# A nanobody against a cupin barrel protein

The starting design was a 116-residue nanobody that sat with all three CDR loops against a cupin 2 conserved barrel domain-containing protein from a Candidatus Magasanikbacteria bacterium. The structures and binding effects described here may be credible, but all were computed and none was measured.

Target sequence (possibly one domain of the protein): MAKREKNLERFIEIFAFTEDTSKQGRVLESVKVGDVYMSRLRIAPGVTTGNYYYSDTNVLMSVECGAVMMYCENVETKERIEMKVKPGEKLIEIGPKVARATKNIGKKDAILIFFSDKPLRSSTSFSYVVI

Starting nanobody: QVQLQESGGGLVQAGGSLRLSCVASGRISSSTIMVWFRQAPGKERKFVAAILVGVAIYAESVKGRFTISRDNAKNTVHLQMNSLKPEDTAVYYCHSRDIKTRERYWGKGTQVTVSS

The predicted pose of the binder on its target:
Amino acid sequence: MAKREKNLERFIEIFAFTEDTSKQGRVLESVKVGDVYMSRLRIAPGVTTGNYYYSDTNVLMSVECGAVMMYCENVETKERIEMKVKPGEKLIEIGPKVARATKNIGKKDAILIFFSDKPLRSSTSFSYVVI
Amino acid sequence: QVQLQESGGGLVQAGGSLRLSCVASGRISSSTIMVWFRQAPGKERKFVAAILVGVAIYAESVKGRFTISRDNAKNTVHLQMNSLKPEDTAVYYCHSRDIKTRERYWGKGTQVTVSS
């Protein structure tokens, strides 16, 4: 049986991921640690996911496994960037009002890590077709 | 305002080890990601490693050889560099970035030279 959480965590802290499998071909896992949200995104080969922006969320991301094509558009200025990102190559900051979509262009699952100041799946996210 | 100061660089033979430190002069919030970058002469600055909320991420070229760690009580970030190669020769920069406030700071860098 489980001990009381205070005693179990006196010398360690445990944070459980919440899983989102609502979109085919990708799994998003998220957890809050202190004031920061950490998310892990697994994208199956050939799958494109995303096509949203946030009104108020800052996101830092890194590709940890696989290879992706990243598409970004600032929804206010319409400036657009498309770039290929390999594992460990870049740490990318995506601010509010920048829509993004990500396509796994490799033959194995791609894994991305995100850090954000608010949840990635929240009421301040808006659909926006980038690709 | 935060000032970042790197130390621990130097000359080392290939296969050797160095430990870099980055000390912050002011409080570093829990929403601040700490990052190491490096820049070889004539090349663009490249990502090496980052740590936020106890989670570390690494450039592919350093995985398994480098370990980033953070001591919040001392406002210090370390980069343990093992199995060093000549291609690791660069100026290493400490960088901080607060996700919530977007405050950003750079250190002045410390030279690492790996000889054959």

Numbering runs sequentially along each chain, without an antibody scheme.

The middle of the site was a hydrophobic surface on the target's strands. Nanobody Ile33 and Val35, in CDR1, rested on target Leu60 and Leu91, while CDR2 covered target Val33, Val36, Met38 and Phe115. In CDR3, Ile99 lay against target Leu60 and Phe115, and Arg97 and Arg104 formed salt bridges with target Glu93.

A script chose each round's mutations and applied them to the template, meaning the best design up to that point.

## CDR2 and the hydrophobic strands

Round 1 combined S31M in CDR1 with L52W in CDR2, and the variant scored far below the template. Nanobody Ser31 had only grazed target Val36, whereas Leu52 had nestled against target Val36 and Phe115. The variant could not be placed reliably on the target, so its new contacts were unknown. Tryptophan's rigid double ring may have been too large for a space that fitted leucine, though Met31 could also have contributed.

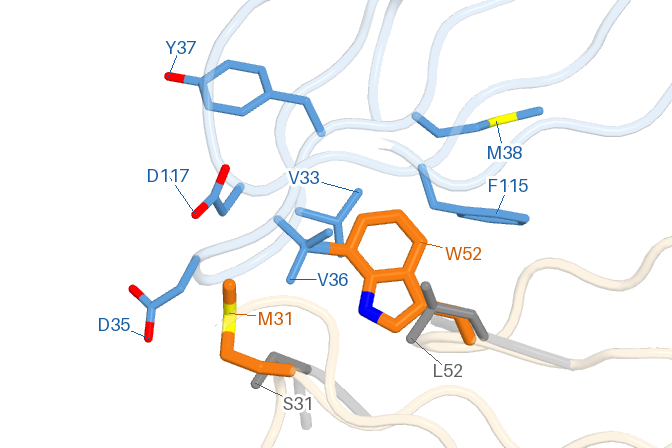
L52W and S31M near target Asp35, Val36 and Phe115, with old side chains in gray, new ones in orange and target residues in blue. Only one of the repeated predictions is pictured each time, with dashes for its possible hydrogen bonds; some don't hold up in repeat predictions, and the text doesn't count them.

Round 2 paired V55Y in CDR2 with R104Y in CDR3, and the predicted effect was about neutral. Nanobody Tyr55 kept valine's contacts with target Met38 and Phe115 and also reached target Ile113. Tyr104, lacking arginine's charge, gave up the salt bridge to target Glu93 and found no lasting partner. A gain may have offset a loss, or neither change mattered much. The template was kept.

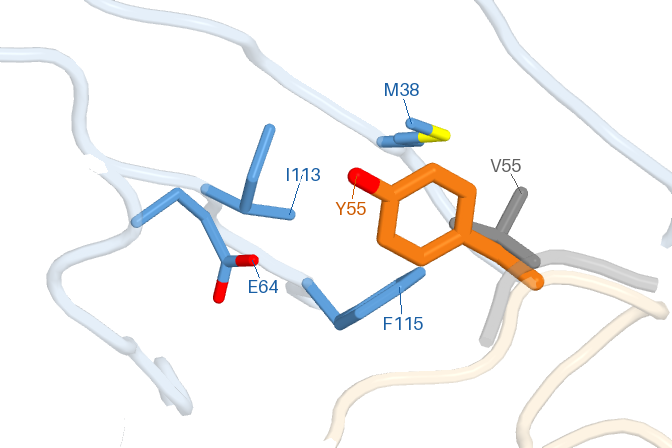
V55Y beside target Met38, Ile113 and Phe115.

## CDR3 and the surface around target Asn58

Round 3 introduced I57K in CDR2 and I99Q in CDR3, giving a much poorer predicted binder. Nanobody Ile57 had leaned on target Glu64. Ile99 had touched target Leu60, Phe115, Ser116 and Asp117, with its backbone hydrogen-bonded to target Asn58. No dependable binding mode emerged for the variant. Burying glutamine's polar amide against leucine and phenylalanine was plausibly costly, and any attraction between Lys57 and the target's glutamate did not rescue the pair.

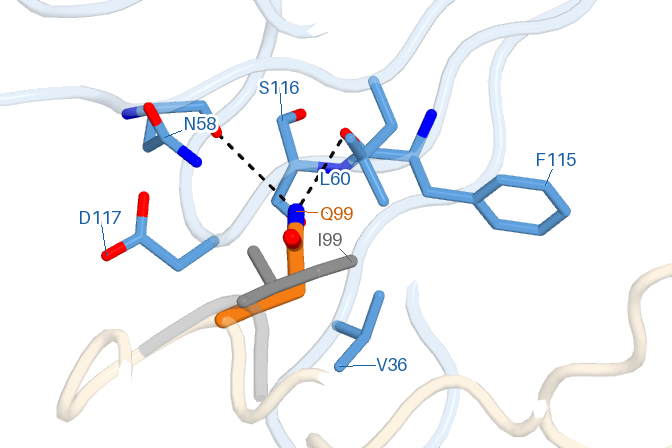
I99Q among target Asn58, Leu60, Phe115 and Asp117.

In round 4, A59L in CDR2 and R102N in CDR3 had a strongly negative predicted effect. Nanobody Ala59 had just brushed target Gly88, and Arg102 had lain along target Asn58. The modelled complex became too uncertain to interpret. Leucine might have crowded the target's loop, or the short, neutral asparagine might have lacked arginine's reach.

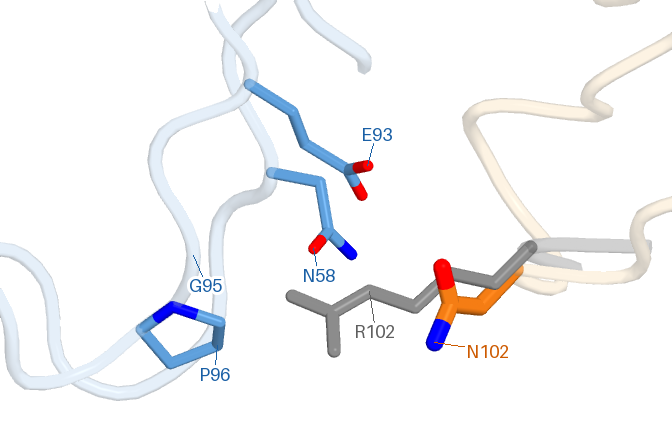
R102N near target Asn58, Glu93 and Pro96.

With L52M and I99Y, the round 5 variant was expected to be a far weaker binder. Both mutations altered nanobody residues that met target Phe115, and no clear placement survived. Methionine is close to leucine in size, while tyrosine adds a broad ring and a hydroxyl. That made crowding at position 99 the likelier explanation, although the pair could not prove it.

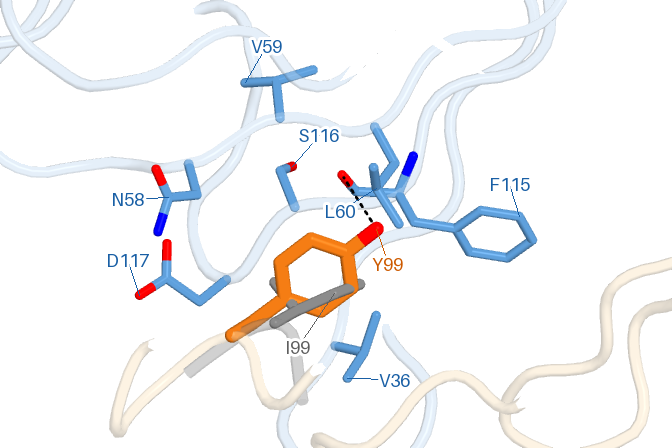
I99Y with target Asn58, Leu60, Phe115 and Ser116.

## CDR1 and the edges of the site

Round 6 changed two neighbours in CDR1, S30G and S31L, and scored well below the template. Nanobody Ser30 had skimmed target Asp35 and Val36, and Ser31 had skimmed the same valine. Such faint contacts did not explain why the variant lacked a convincing position on the target. One possibility was that glycine, with no hydroxyl and more backbone freedom, loosened the loop.

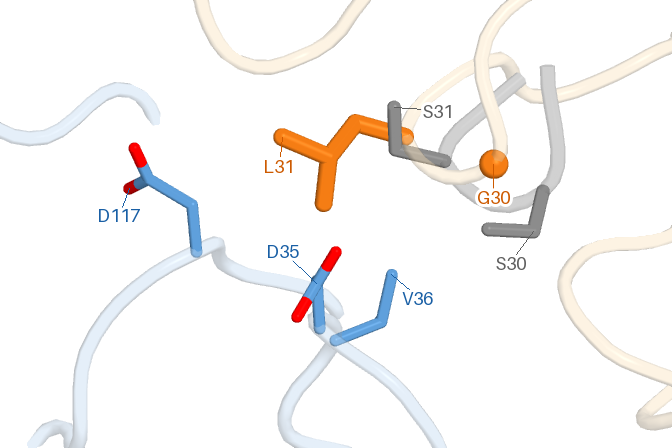
S30G and S31L facing target Asp35, Val36 and Asp117.

The predicted effect of round 7, V53G in CDR2 with R102L in CDR3, was heavily negative. Nanobody Val53 had covered target Val33 and Val36, and glycine left no side chain for that purpose. Leu102 removed a positive charge from the polar surroundings of target Asn58. Either change could have accounted for the unresolved binding mode.

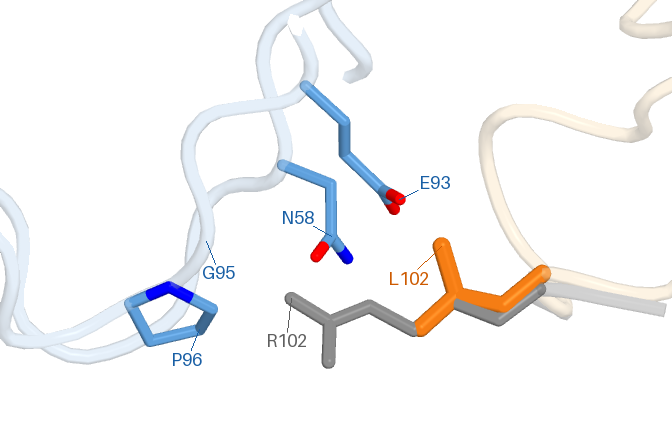
R102L beside target Asn58, Glu93 and Pro96.

Round 8 tried V55G with R102S and produced a considerably poorer predicted binder. Both mutations shortened nanobody side chains: the valine that had rested on target Met38 and Phe115, and the arginine beside target Asn58. Again there was no trustworthy complex to inspect. Arg102 had now been replaced in several steep declines, which suggested that it mattered, though it had never been changed alone.

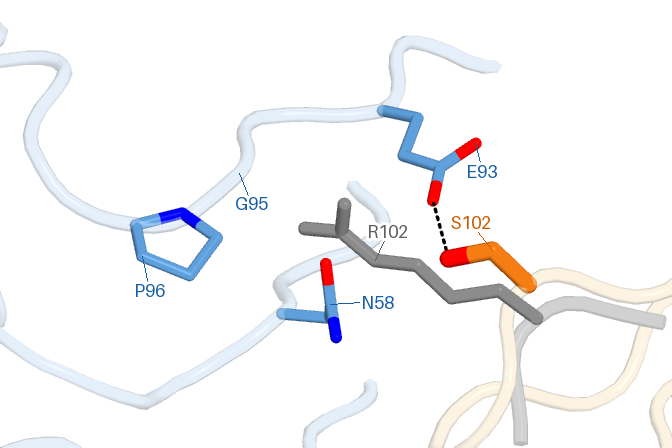
R102S near target Asn58, Glu93 and Pro96.

## CDR2 between target Val33 and Glu64

Round 9 brought S30Y together with I57L and scored roughly level with the template. Nanobody Tyr30 settled against target Gly34, in place of serine's light contact with Asp35 and Val36. Leu57 met target Glu64 just as isoleucine had, as might be expected of two isomers. Neither mutation was carried forward.

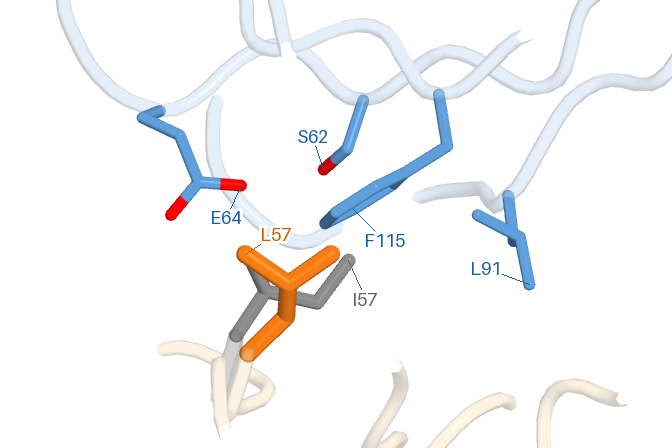
I57L beside target Ser62, Glu64 and Phe115.

In round 10, V53G and I99L gave a variant expected to be a much weaker binder. The nanobody again lost the side chain that covered target Val33 and Val36, and its placement was again uncertain. Leucine kept position 99 hydrophobic, but its different branching may have fitted less well between target Leu60 and Phe115. Because V53G had also featured in round 7's decline, Leu99 could not be singled out.

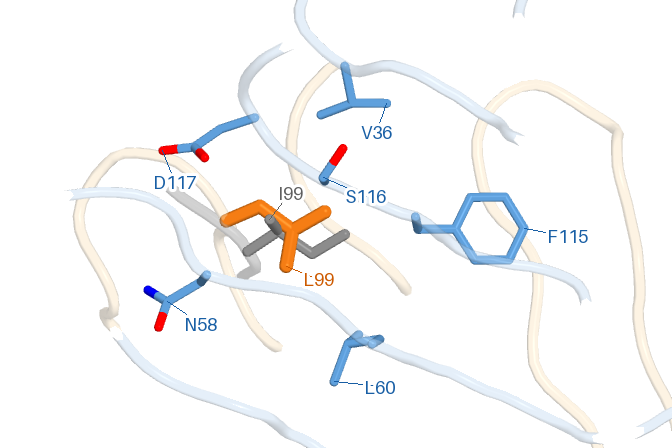
I99L among target Asn58, Leu60 and Phe115.

Round 11 combined V53A with I57L, and the predicted effect was positive. Nanobody Ala53 still touched target Val33 but let go of Val36, while Leu57 kept target Glu64 and added Ile113. Since I57L had brought no evident gain alongside S30Y, the smaller residue at 53 may have let CDR2 settle differently, with alanine retaining a methyl group and backbone restraint that glycine lacks. Neither mutation was tested alone, and both entered the new template.

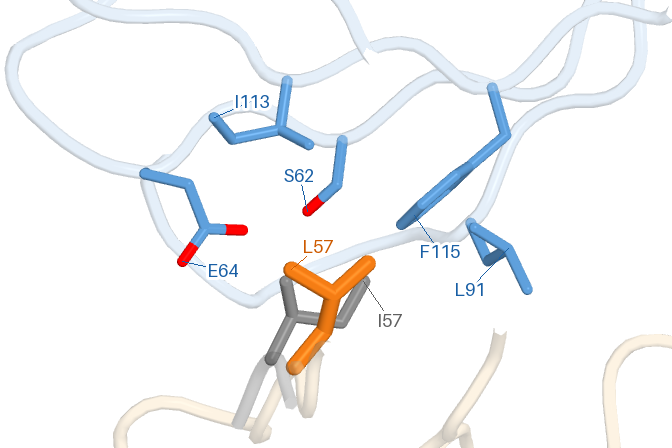
I57L with target Glu64, Ile113 and Phe115.

## The target's acidic residues

Round 12 made R97G and R102P in CDR3, and the variant scored far below the updated template. In that template, both nanobody arginines formed salt bridges with target Glu93, and Arg102 also lay against and hydrogen-bonded to target Asn58. The variant had no credible docked position. Losing both charges was a likely cause, and a flexible glycine and a rigid proline could also have reshaped the loop.

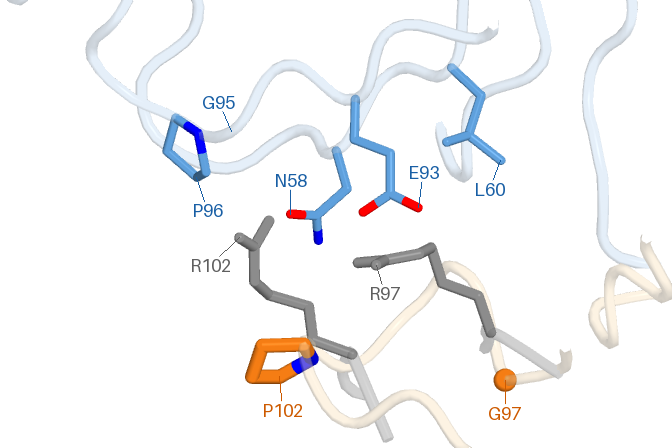
R97G and R102P around target Asn58, Leu60 and Glu93.

L57D and Y58H, in round 13, made the nanobody a markedly poorer predicted binder. Its Leu57 had contacted target Glu64 and Ile113, whereas its Tyr58 had scarcely reached target Gly88. The new arrangement could not be established, but aspartate would have put a negative charge beside a glutamate while removing hydrophobic surface. Histidine's share remained unknown.

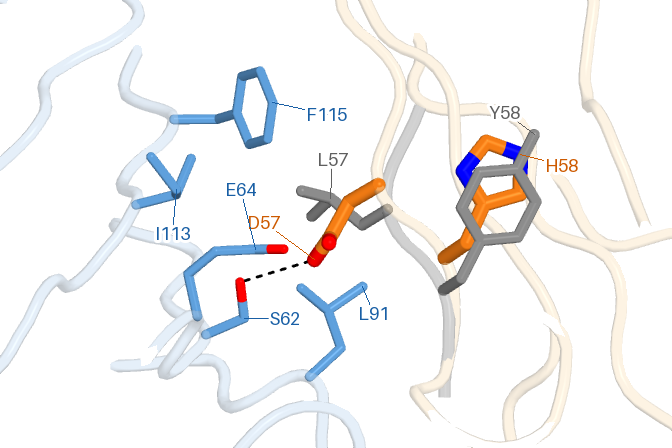
L57D and Y58H near target Glu64, Leu91 and Ile113.

Round 14 paired K100E with R102L in CDR3, and the predicted effect was sharply negative. Nanobody Lys100 had lain at the fringe of target Asp35 and Asp117, so a glutamate there risked repulsion. Leu102 could supply neither arginine's side-chain hydrogen bond to target Asn58 nor its salt bridge to Glu93. No reliable complex was obtained, consistent with this acidic surface preferring a positively charged loop.

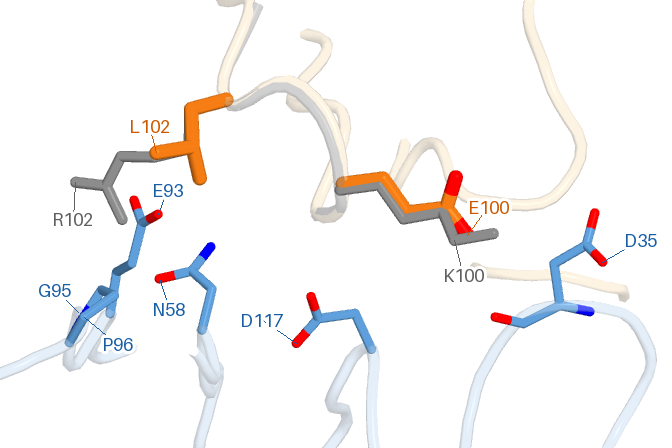
K100E and R102L laid onto the earlier design's pose, near target Asp35, Asn58, Glu93 and Asp117.

## The loops around target Val36

Round 15 introduced S31L in CDR1 and A56G in CDR2, and the variant was expected to be a stronger binder. Where serine had barely reached target Val36, nanobody Leu31 pressed against Asp35, Val36 and Asp117. Position 56 had no stable target contact before or after. Nanobody Lys100 took over the packing against target Asp117 from Ile99 and gained a backbone hydrogen bond to target Asn58.

Leucine's added surface offered a plausible explanation, though Gly56 might have helped by relaxing CDR2. S31L had also appeared in round 6, so that decline probably reflected S30G or the earlier template. Both of this round's mutations were carried forward.

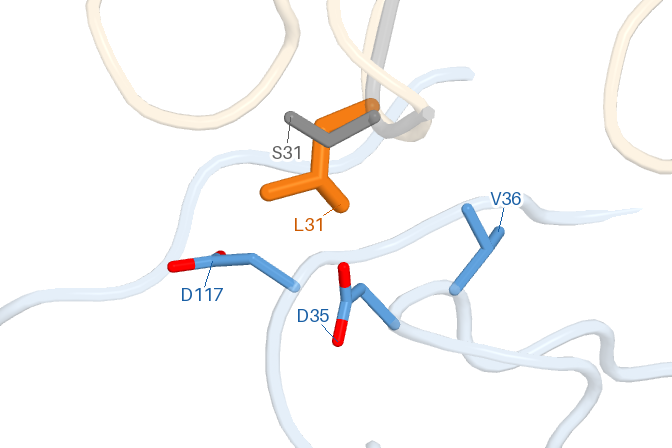
S31L against target Asp35, Val36 and Asp117.

Round 16 tested L52M in CDR2 with R104S in CDR3, and it scored above the template. Nanobody Met52 kept leucine's partners, target Val36 and Phe115. Position 104 had no persistent target contact as either arginine or serine, and nanobody Lys100 lost its backbone hydrogen bond to target Asn58. These contacts did not explain the gain, although flexible methionine may have fitted more comfortably. Its presence here also pointed toward I99Y as the likelier problem in round 5. Both mutations were kept.

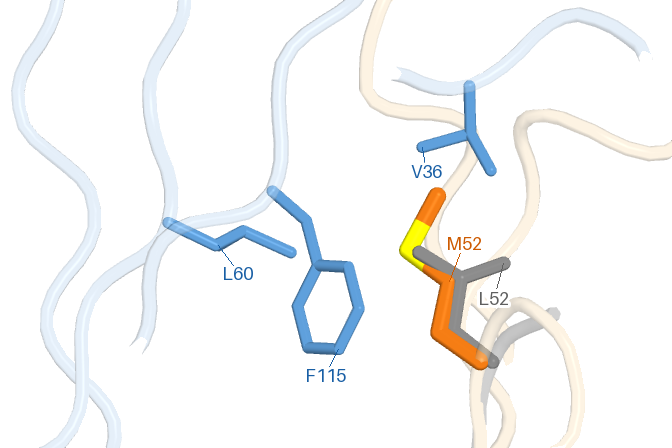
L52M beside target Val36, Leu60 and Phe115.

## What the predictions favored at this site

The round 16 design was the best overall, carrying S31L, L52M, V53A, A56G, I57L and R104S. It was a far better predicted binder than the starting nanobody, with moderate confidence in its modelled interface.

Final nanobody: QVQLQESGGGLVQAGGSLRLSCVASGRISSLTIMVWFRQAPGKERKFVAAIMAGVGLYAESVKGRFTISRDNAKNTVHLQMNSLKPEDTAVYYCHSRDIKTRESYWGKGTQVTVSS

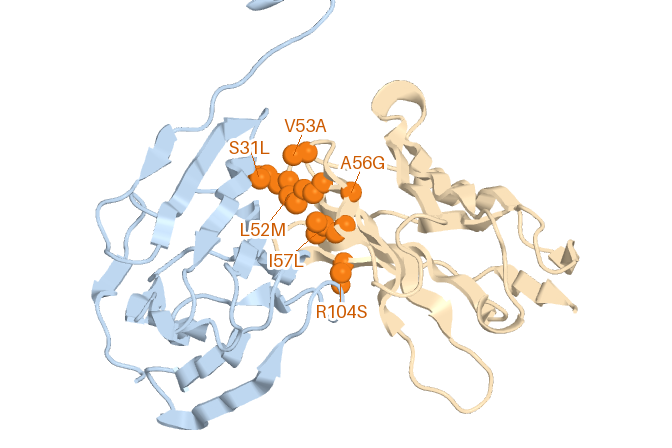
The whole final complex, with the target in pale blue, the nanobody in pale orange and the side chains that differ from the start as orange spheres.

The predictions favored mostly medium-sized hydrophobic side chains over the target's strands. Nanobody Leu31 and Met52 covered target Val36, and Ile33 rested on target Leu60 and Leu91. A small Ala53 met target Val33, while Val55 lay on target Met38 and Phe115, where tyrosine also seemed tolerated. Leucine or isoleucine suited position 57, though Leu57 was not among the final design's main contacts.

In CDR3, the predictions favored keeping Ile99, with its side chain on target Leu60 and its backbone bonded to target Asn58. They also favored positive residues around it: Arg97 for the salt bridge to target Glu93, Lys100 beside target Asp117, and Arg102 against target Asn58 and Pro96. Arg104 appeared dispensable. In CDR1, Ser30 supplied a hydrogen bond to target Asp35.

Because mutations always came in pairs, the warnings were provisional. The predictions argued against replacing nanobody Ile99 or Arg102, against tryptophan at 52, and against glycine at 30, 53, 55 or 97. They also disfavored acidic side chains at 57 or 100, where the target already presented negative charges.